Engineer: Which surface does this nanobody cover? The target is an archaeal PIN domain protein, a putative nucleic acid-binding protein.

Target sequence: MTTAVDTNALLALLYDDAHADASEAALRRAYRNGQVVITPVVYAELAADGHFESAAALDEFLTDLSIQRTDPSQAALFRAGETFQQYTDRRPAGLQCPSCGTEQTIPCTECGTDLTPRQHIAADFLIGAHAAVDCERLLSFDSGFYATYFPSLAVAPE

Starting nanobody, numbered sequentially along its chain: QVQLVESGGGMVQPGGSLRLSCAASGFTFRNYAMSWVRRAPGKGPEWVSYIGRLGINIDYADSVKGRFTISRDNAKNTLYLQMNSLKPEDTALYYCARNPSATIRDSFDIWGQGTQVTVSS

Modelled complex:
């Protein structure tokens, strides 16, 4: 069994936060049952956190946890794109207020063009698709996103 | 204040068992690899065993492999060494030590005071 790990589970250990004990227990169970891996996007998010002074320091952390970085398959990458398309089809065409969620029409102050959401594939789609296609389960504390967009994906801790 | 406190030493006969404990305080124990190091009478320090942050990566000196078992309980901030099939040559002062790096297993930045183990007929 191969378990993919989301960034938040590793940060929970690193900062010894309220999820640290649950993350440790889930990782120890995953090790008994097989391999533990991360996608390159998780590696990049760990690097962006600012805790690690160098790639060597991050690699040491992953080696201590016996976590390998694995590339997503072509099938996983395509699934990420398809799932992102489902997300963009569900969201409003205009911008949403971050407090109340109401769709807004906001013109650019320079040219008058109505502002629209930027279309970037978010890291969570790549993480979820790699877990769903190339692995058997995902360790994450963000279960709501994966329940919505990867409903057949087993997400630990349960 | 950073502190490591060993306990559980004593006198045993050859073939006996002891369980050492090390209580850690003043730092985030889960974020550090840990080691046991021993100093026999008239000898320098000898690395005994290593355990990674989550107890996944474990290693032993050849002289204790198969007889000693290192473990940790991160919820209790405690490191353990189960010593079985003890021999007279295991007689030493045993130290709990913190490793600053997972790749340099004989580099230690924090030490306890040690607990004495004596294996004698």
């Amino acid at each position: 069994m191969t378990t993919a790990v989301d960034t938040n589970a590793l940060l929970a250990l690193l900062y010894d936060d309220a999820h640290a004990d649950a993350s440790e227990a889930a990782l120890r169970r995953a090790y008994r049952n097989g391999q533990v891996v991360i996608t390159p996007v998780v590696y990049a998010e760990l690097a962006a956190d600012g805790h690690f002074e160098s790639a060597a320091a991050l690699d040491e952390f992953l080696t201590d946890l016996s976590i390998q970085r694995t590339d997503p398959s072509q099938a996983a990458l395509f699934r990420a794109g398809e799932t992102f398309q489902q997300y963009t089809d569900r969201r409003p065409a205009g911008l949403q207020c971050p407090s109340c969620g109401t769709e807004q029409t906001i013109p650019c102050t320079e040219c008058g063009t109505d502002l629209t959401p930027r279309q970037h594939i978010a890291a969570d789609f790549l993480i979820g698709a790699h877990a769903a296609v190339d692995c058997e389960r995902l360790l994450s504390f963000d279960s709501g996103f994966y329940a919505t967009y990867f409903p057949s994906l087993a997400v630990a801790p349960e | 204040q950073v502190q490591l406190v060993e306990s559980g030493g004593g006198m045993v006969q050859p073939g006996g068992s002891l369980r050492l404990s090390c209580a850690a305080s003043g730092f985030t124990f889960r974020n550090y690899a840990m080691s046991w190091v021993r100093r026999a009478p008239g000898k320098g320090p000898e690395w005994v065993s290593y355990i990674g942050r989550l107890g996944i990566n474990i290693d032993y000196a050849d002289s204790v492999k198969g007889r000693f078992t290192i473990s940790r309980d991160n919820a209790k901030n405690t490191l353990y060494l189960q010593m079985n099939s003890l021999k007279p040559e295991d007689t030493a002062l045993y130290y709990c030590a913190r490793n600053p790096s997972a790749t340099i297993r004989d580099s230690f930045d924090i030490w306890g005071q040690g607990t004495q183990v004596t294996v004698s007929s």

Analyst: It covers a mostly helical patch, where the target's acidic D16, D21, E24, E60 and D64 mix with hydrophobic L13, L14, L27, F61 and L65 and basic R28. All structures and outcomes here are computed, not measured.

Engineer: The first trial makes the nanobody replacements R53M in CDR2 and P100K in CDR3. What happens?

Analyst: Predicted affinity increases, and both carry forward. R53 formed a salt bridge with target D64. M53 gives that up, but keeps the backbone hydrogen bond to D64 and extends its packing from target F61 and D64 to L65. Position 100 makes no lasting contact before or after. Hydrophobic packing may explain the gain, though neither replacement is tested alone.

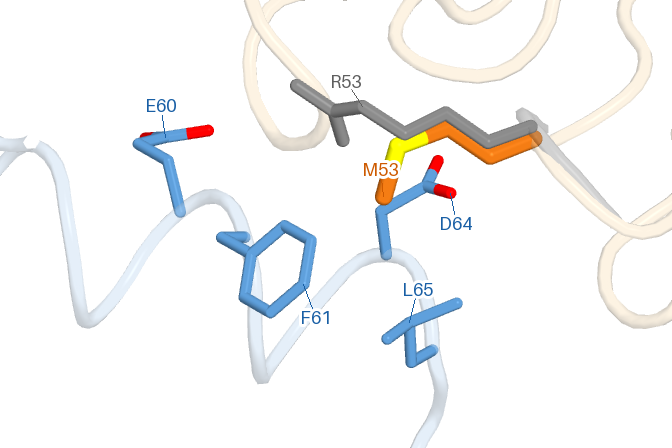
R53M beside target E60, F61, D64 and L65, with the old side chain gray, the new one orange and target residues blue. Only one of the repeated predictions is pictured each time, with dashes for its possible hydrogen bonds; the discussion ignores those that don't recur across predictions.

Engineer: What about R30K in CDR1?

Analyst: It ranks far worse than the best design so far, so R30 stays. Arginine rests against target L13 and A20 and forms salt bridges with D16, D21 and E24. The lysine version cannot be placed reliably. Since the charge is unchanged, the broad guanidinium group is probably what suits this acidic cluster.

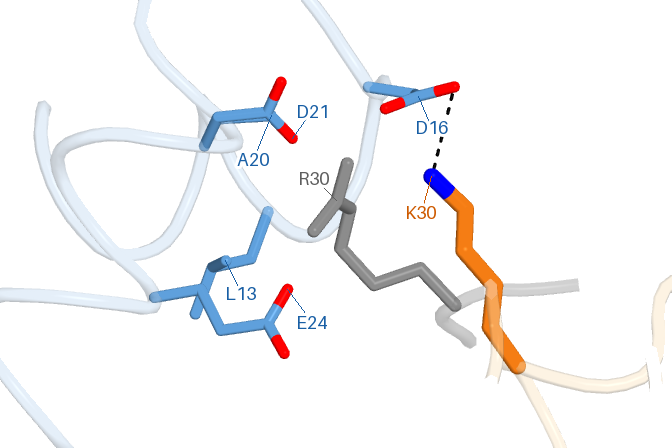
R30K with target L13, D16, A20, D21 and E24.

Engineer: How do Y50I and G52E fare together in CDR2?

Analyst: Predicted affinity is lower, and neither is kept. I50 loses tyrosine's hydrogen bond to target D64, while E52, like glycine, only grazes that residue. Binder M53 and N57 also lose hydrogen bonds to D64, and L54 leaves target L13. The loop seems disturbed, but either replacement could be responsible.

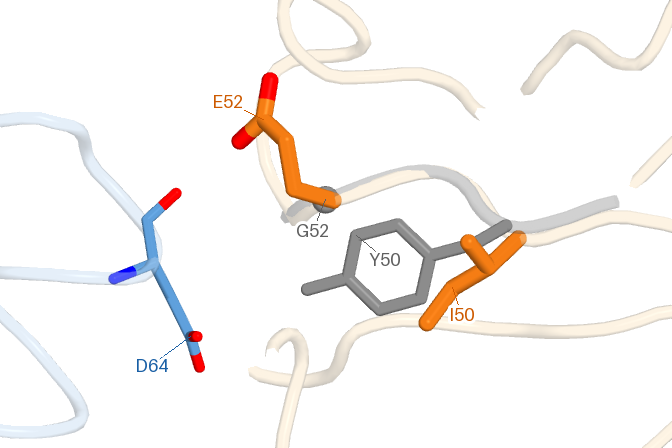
Y50I and G52E with target D64.

Engineer: And N31Y in CDR1?

Analyst: It is predicted to weaken binding, so N31 remains. Asparagine hydrogen-bonds to the backbone of target L14. Tyrosine still lies against L14, reaches target F61 and hydrogen-bonds to H51, but these apparently do not repay the lost backbone bond.

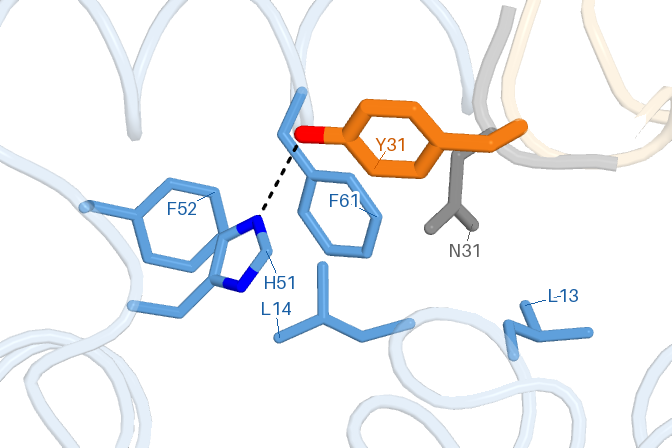
N31Y among target L13, L14, H51, F52 and F61.

Engineer: What does G52A with I56M do in CDR2?

Analyst: The pair ranks worse and is dropped. Their own contacts hardly change: position 52 brushes target D64, and 56 rests on target Y31. Elsewhere, binder L54 loses target L13, and binder N57 and A102 lose hydrogen bonds to D64 and E60, respectively. That suggests a shifted fit, without showing which replacement causes it.

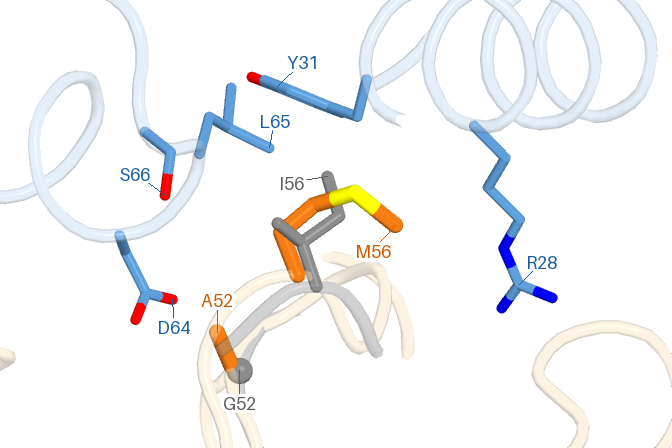
G52A and I56M with target R28, Y31, D64, L65 and S66.

Engineer: What if L54V shortens a CDR2 side chain?

Analyst: The design is predicted to bind more tightly and becomes the best design so far. Valine retains leucine's packing against target L13, E24 and L65 and its backbone hydrogen bond to R28. It lets go of target L27, which binder I56 now touches, while binder A102 loses its backbone bond to target E60. The smaller side chain may let the loop settle better.

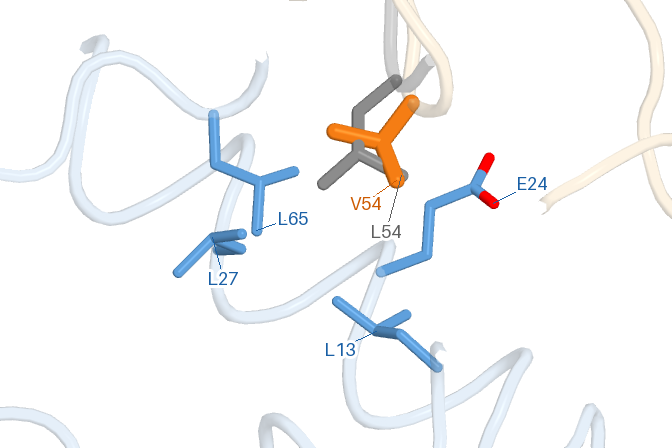
L54V with target L13, E24, L27 and L65.

Engineer: How about I104E in CDR3?

Analyst: Predicted affinity is about the same, and I104 stays. Neither side chain makes a persistent target contact, which probably explains why the new charge matters so little.

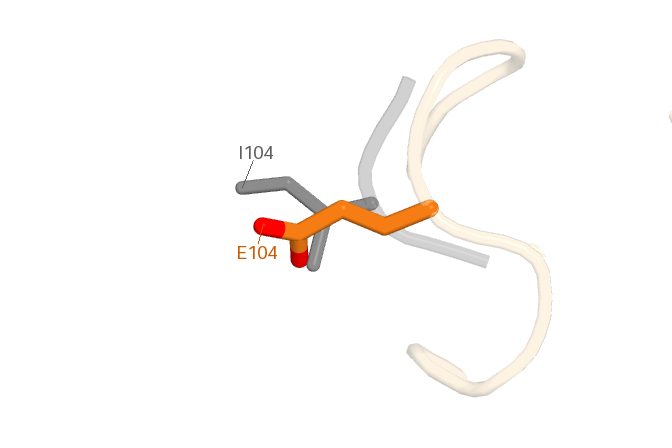
I104E, with no target residue near enough to draw.

Engineer: And Y50W in CDR2?

Analyst: It ranks about level and is not adopted. Tryptophan loses the hydrogen bond to target D64 and only skims it, while binder T103 gains contact with target T63. That bond may be dispensable, or the changes may cancel.

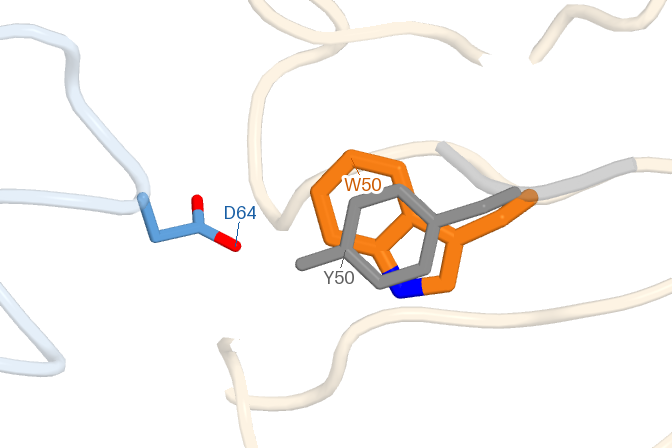
Y50W beside target D64.

Engineer: What comes of G55R in the same loop?

Analyst: Predicted affinity decreases sharply, so G55 is retained. Glycine scarcely meets target R28, whereas arginine presses against it, bringing positive charges together. Repulsion is a likely cause, and binder T103 also loses its hydrogen bond to target E60.

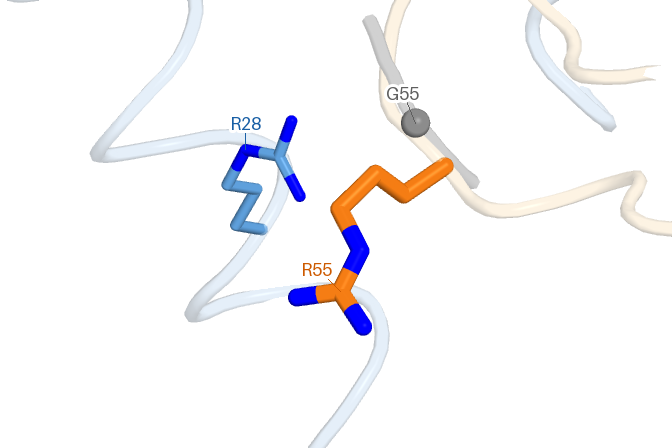
G55R beside target R28.

Engineer: N57Q lengthens an amide side chain in CDR2. How does that trial go?

Analyst: Predicted affinity is higher, and Q57 joins the best design so far. Glutamine keeps the hydrogen bonds to target S66 and the T63 backbone, and trades the bond to D64's backbone for packing against D64. Binder I56 gains contact with target R28 and L65, although Y50 loses its bond to D64. The extra reach may allow closer packing while preserving the polar anchors.

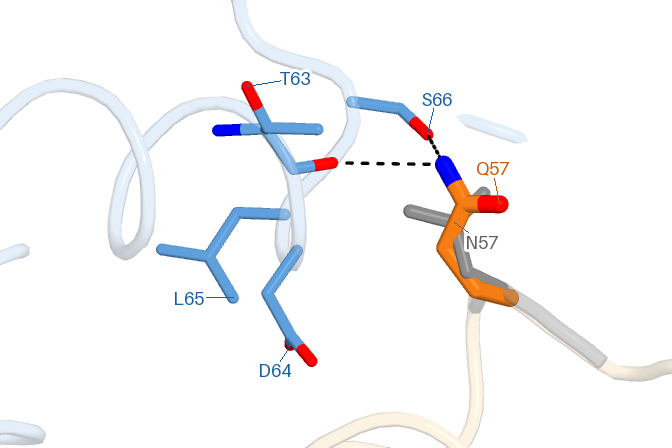
N57Q with target T63, D64, L65 and S66.

Engineer: What about N31L together with the reversal V54L?

Analyst: This design is predicted to bind more weakly, so N31 and V54 stay. L31 touches target L14, but its side chain cannot make asparagine's hydrogen bond. L54 regains target L27 and loses L13. Binder R30 also loses L13, and I56 loses target R28. This agrees with the earlier trials at both positions, though the cost cannot be divided between them.

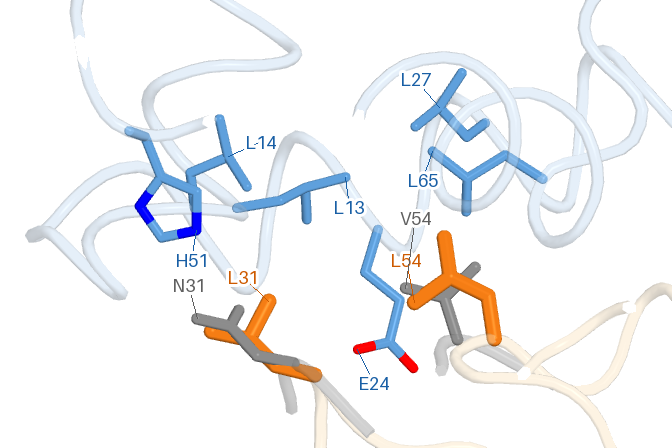
N31L and V54L with target L13, L14, E24, L27, H51 and L65.

Engineer: How does Q57Y compare?

Analyst: It ranks worse, leaving Q57 in place. The ring still lies against target D64, but the hydrogen bonds to T63 and S66 disappear. Both amides made those bonds, so their loss is the likely cost.

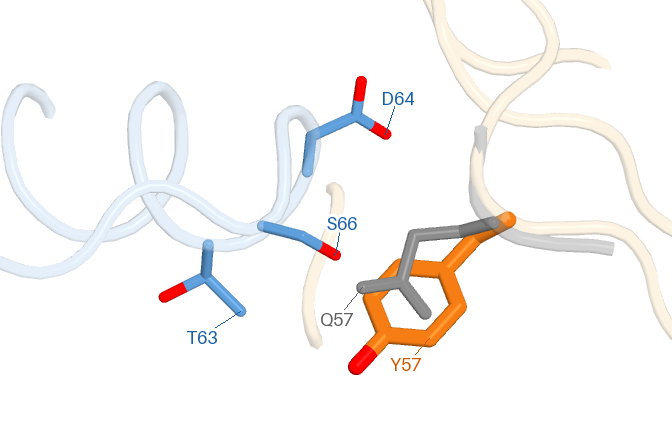
Q57Y with target T63, D64 and S66.

Engineer: And G52A on its own?

Analyst: Predicted affinity is far lower, and glycine stays. Alanine now packs against target D64, which glycine hardly reached. Binder Y50 recovers its hydrogen bond to D64, while I56 loses target R28. These contacts do not explain so large a drop; the loop may need glycine's small size or backbone freedom.

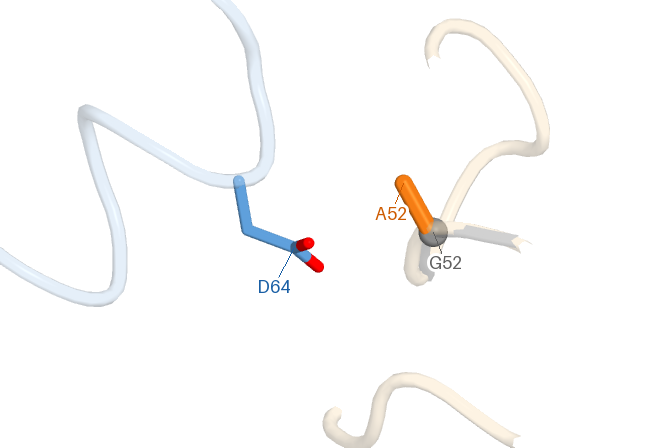
G52A beside target D64.

Engineer: What does I56F do?

Analyst: Predicted affinity decreases, so it is set aside. Phenylalanine keeps isoleucine's contacts with target R28, Y31 and L65 and adds L27, but binder V54 comes away from target L13. The ring may gain its contact at a neighbour's expense.

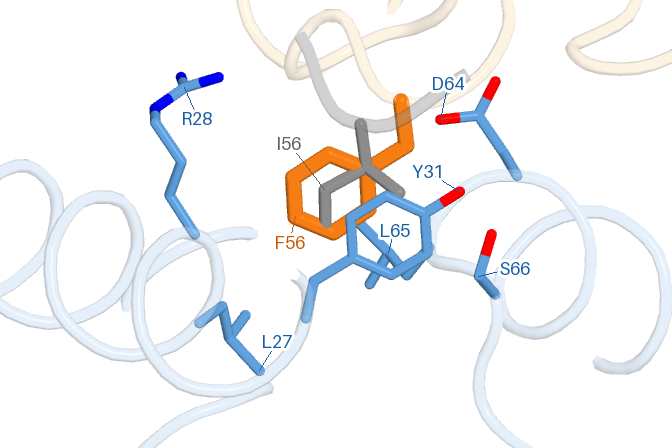
I56F with target L27, R28, Y31, D64, L65 and S66.

Engineer: What about T28E in CDR1 combined with I56Y?

Analyst: Together they are predicted to weaken binding greatly, and neither carries forward. Binder T28 rested on target D16, and glutamate puts a like charge beside it. Y56 keeps target Y31 and reaches S66, but loses R28 and L65. Binder Q57 loses its packing on target D64, while Y50 regains its bond there. Repulsion and poorer packing could both contribute.

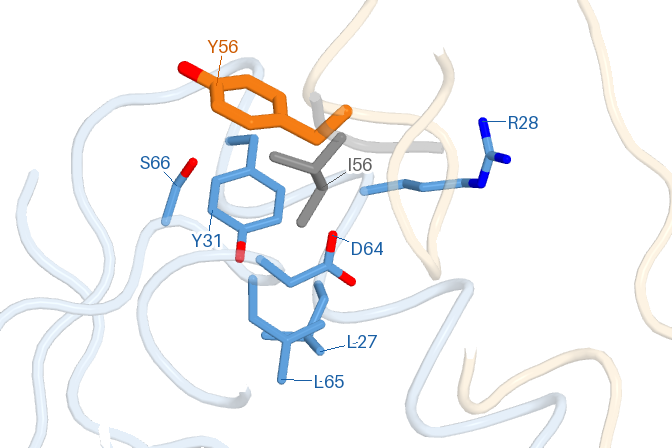
I56Y with target L27, R28, Y31, D64, L65 and S66.

Engineer: How does A102F in CDR3 fare?

Analyst: Predicted affinity is essentially unchanged, so A102 remains. Alanine touches target D64, and the ring adds E60 and F61. Meanwhile, binder M53 loses target L65 and S101 loses its hydrogen bond to E60, which may offset the new packing.

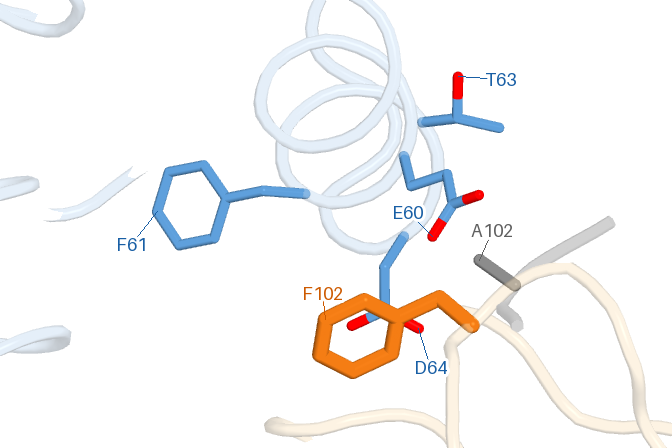
A102F with target E60, F61, T63 and D64.

Engineer: And its neighbour, S101H?

Analyst: It ranks about the same, and S101 is kept. Serine hydrogen-bonds to target E60, whereas histidine makes only glancing contact, suggesting that this bond contributes little.

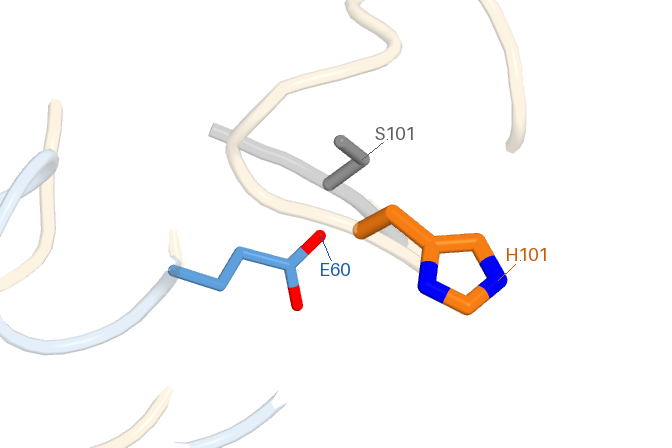
S101H beside target E60.

Engineer: Which design is best overall?

Analyst: The one carrying R53M, L54V, N57Q and P100K. It ranks far better than the start, and its interface is predicted with confidence.

Final sequence: QVQLVESGGGMVQPGGSLRLSCAASGFTFRNYAMSWVRRAPGKGPEWVSYIGMVGIQIDYADSVKGRFTISRDNAKNTLYLQMNSLKPEDTALYYCARNKSATIRDSFDIWGQGTQVTVSS

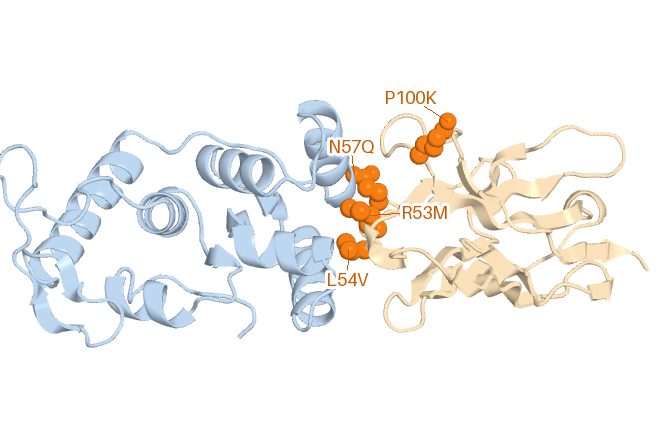
The final complex, with the target pale blue, the binder pale orange and side chains that differ from the start as orange spheres.

Engineer: What does this target want from a binder?

Analyst: In CDR1, the predictions favor arginine at 30 for target D16, D21 and E24, and asparagine at 31 for the L14 backbone. In CDR2, they favor modestly sized hydrophobic side chains: valine at 54 against target L13 and L65, and isoleucine at 56 against R28, Y31 and L65. Methionine at 53 fits against target F61 and L65, though its benefit is not separated from P100K. Glutamine at 57 supplies hydrogen bonds to target T63 and S66. Binder N74 and T103 hydrogen-bond to target E24 and E60, respectively, but no trial varies them.

Replacements at binder 101, 102 and 104, and tryptophan at 50, make little predicted difference. The predictions favor keeping glycine at 52 and 55, and avoiding aromatic rings at 31, 56 and 57, positive charge beside target R28 and, less certainly, negative charge beside target D16.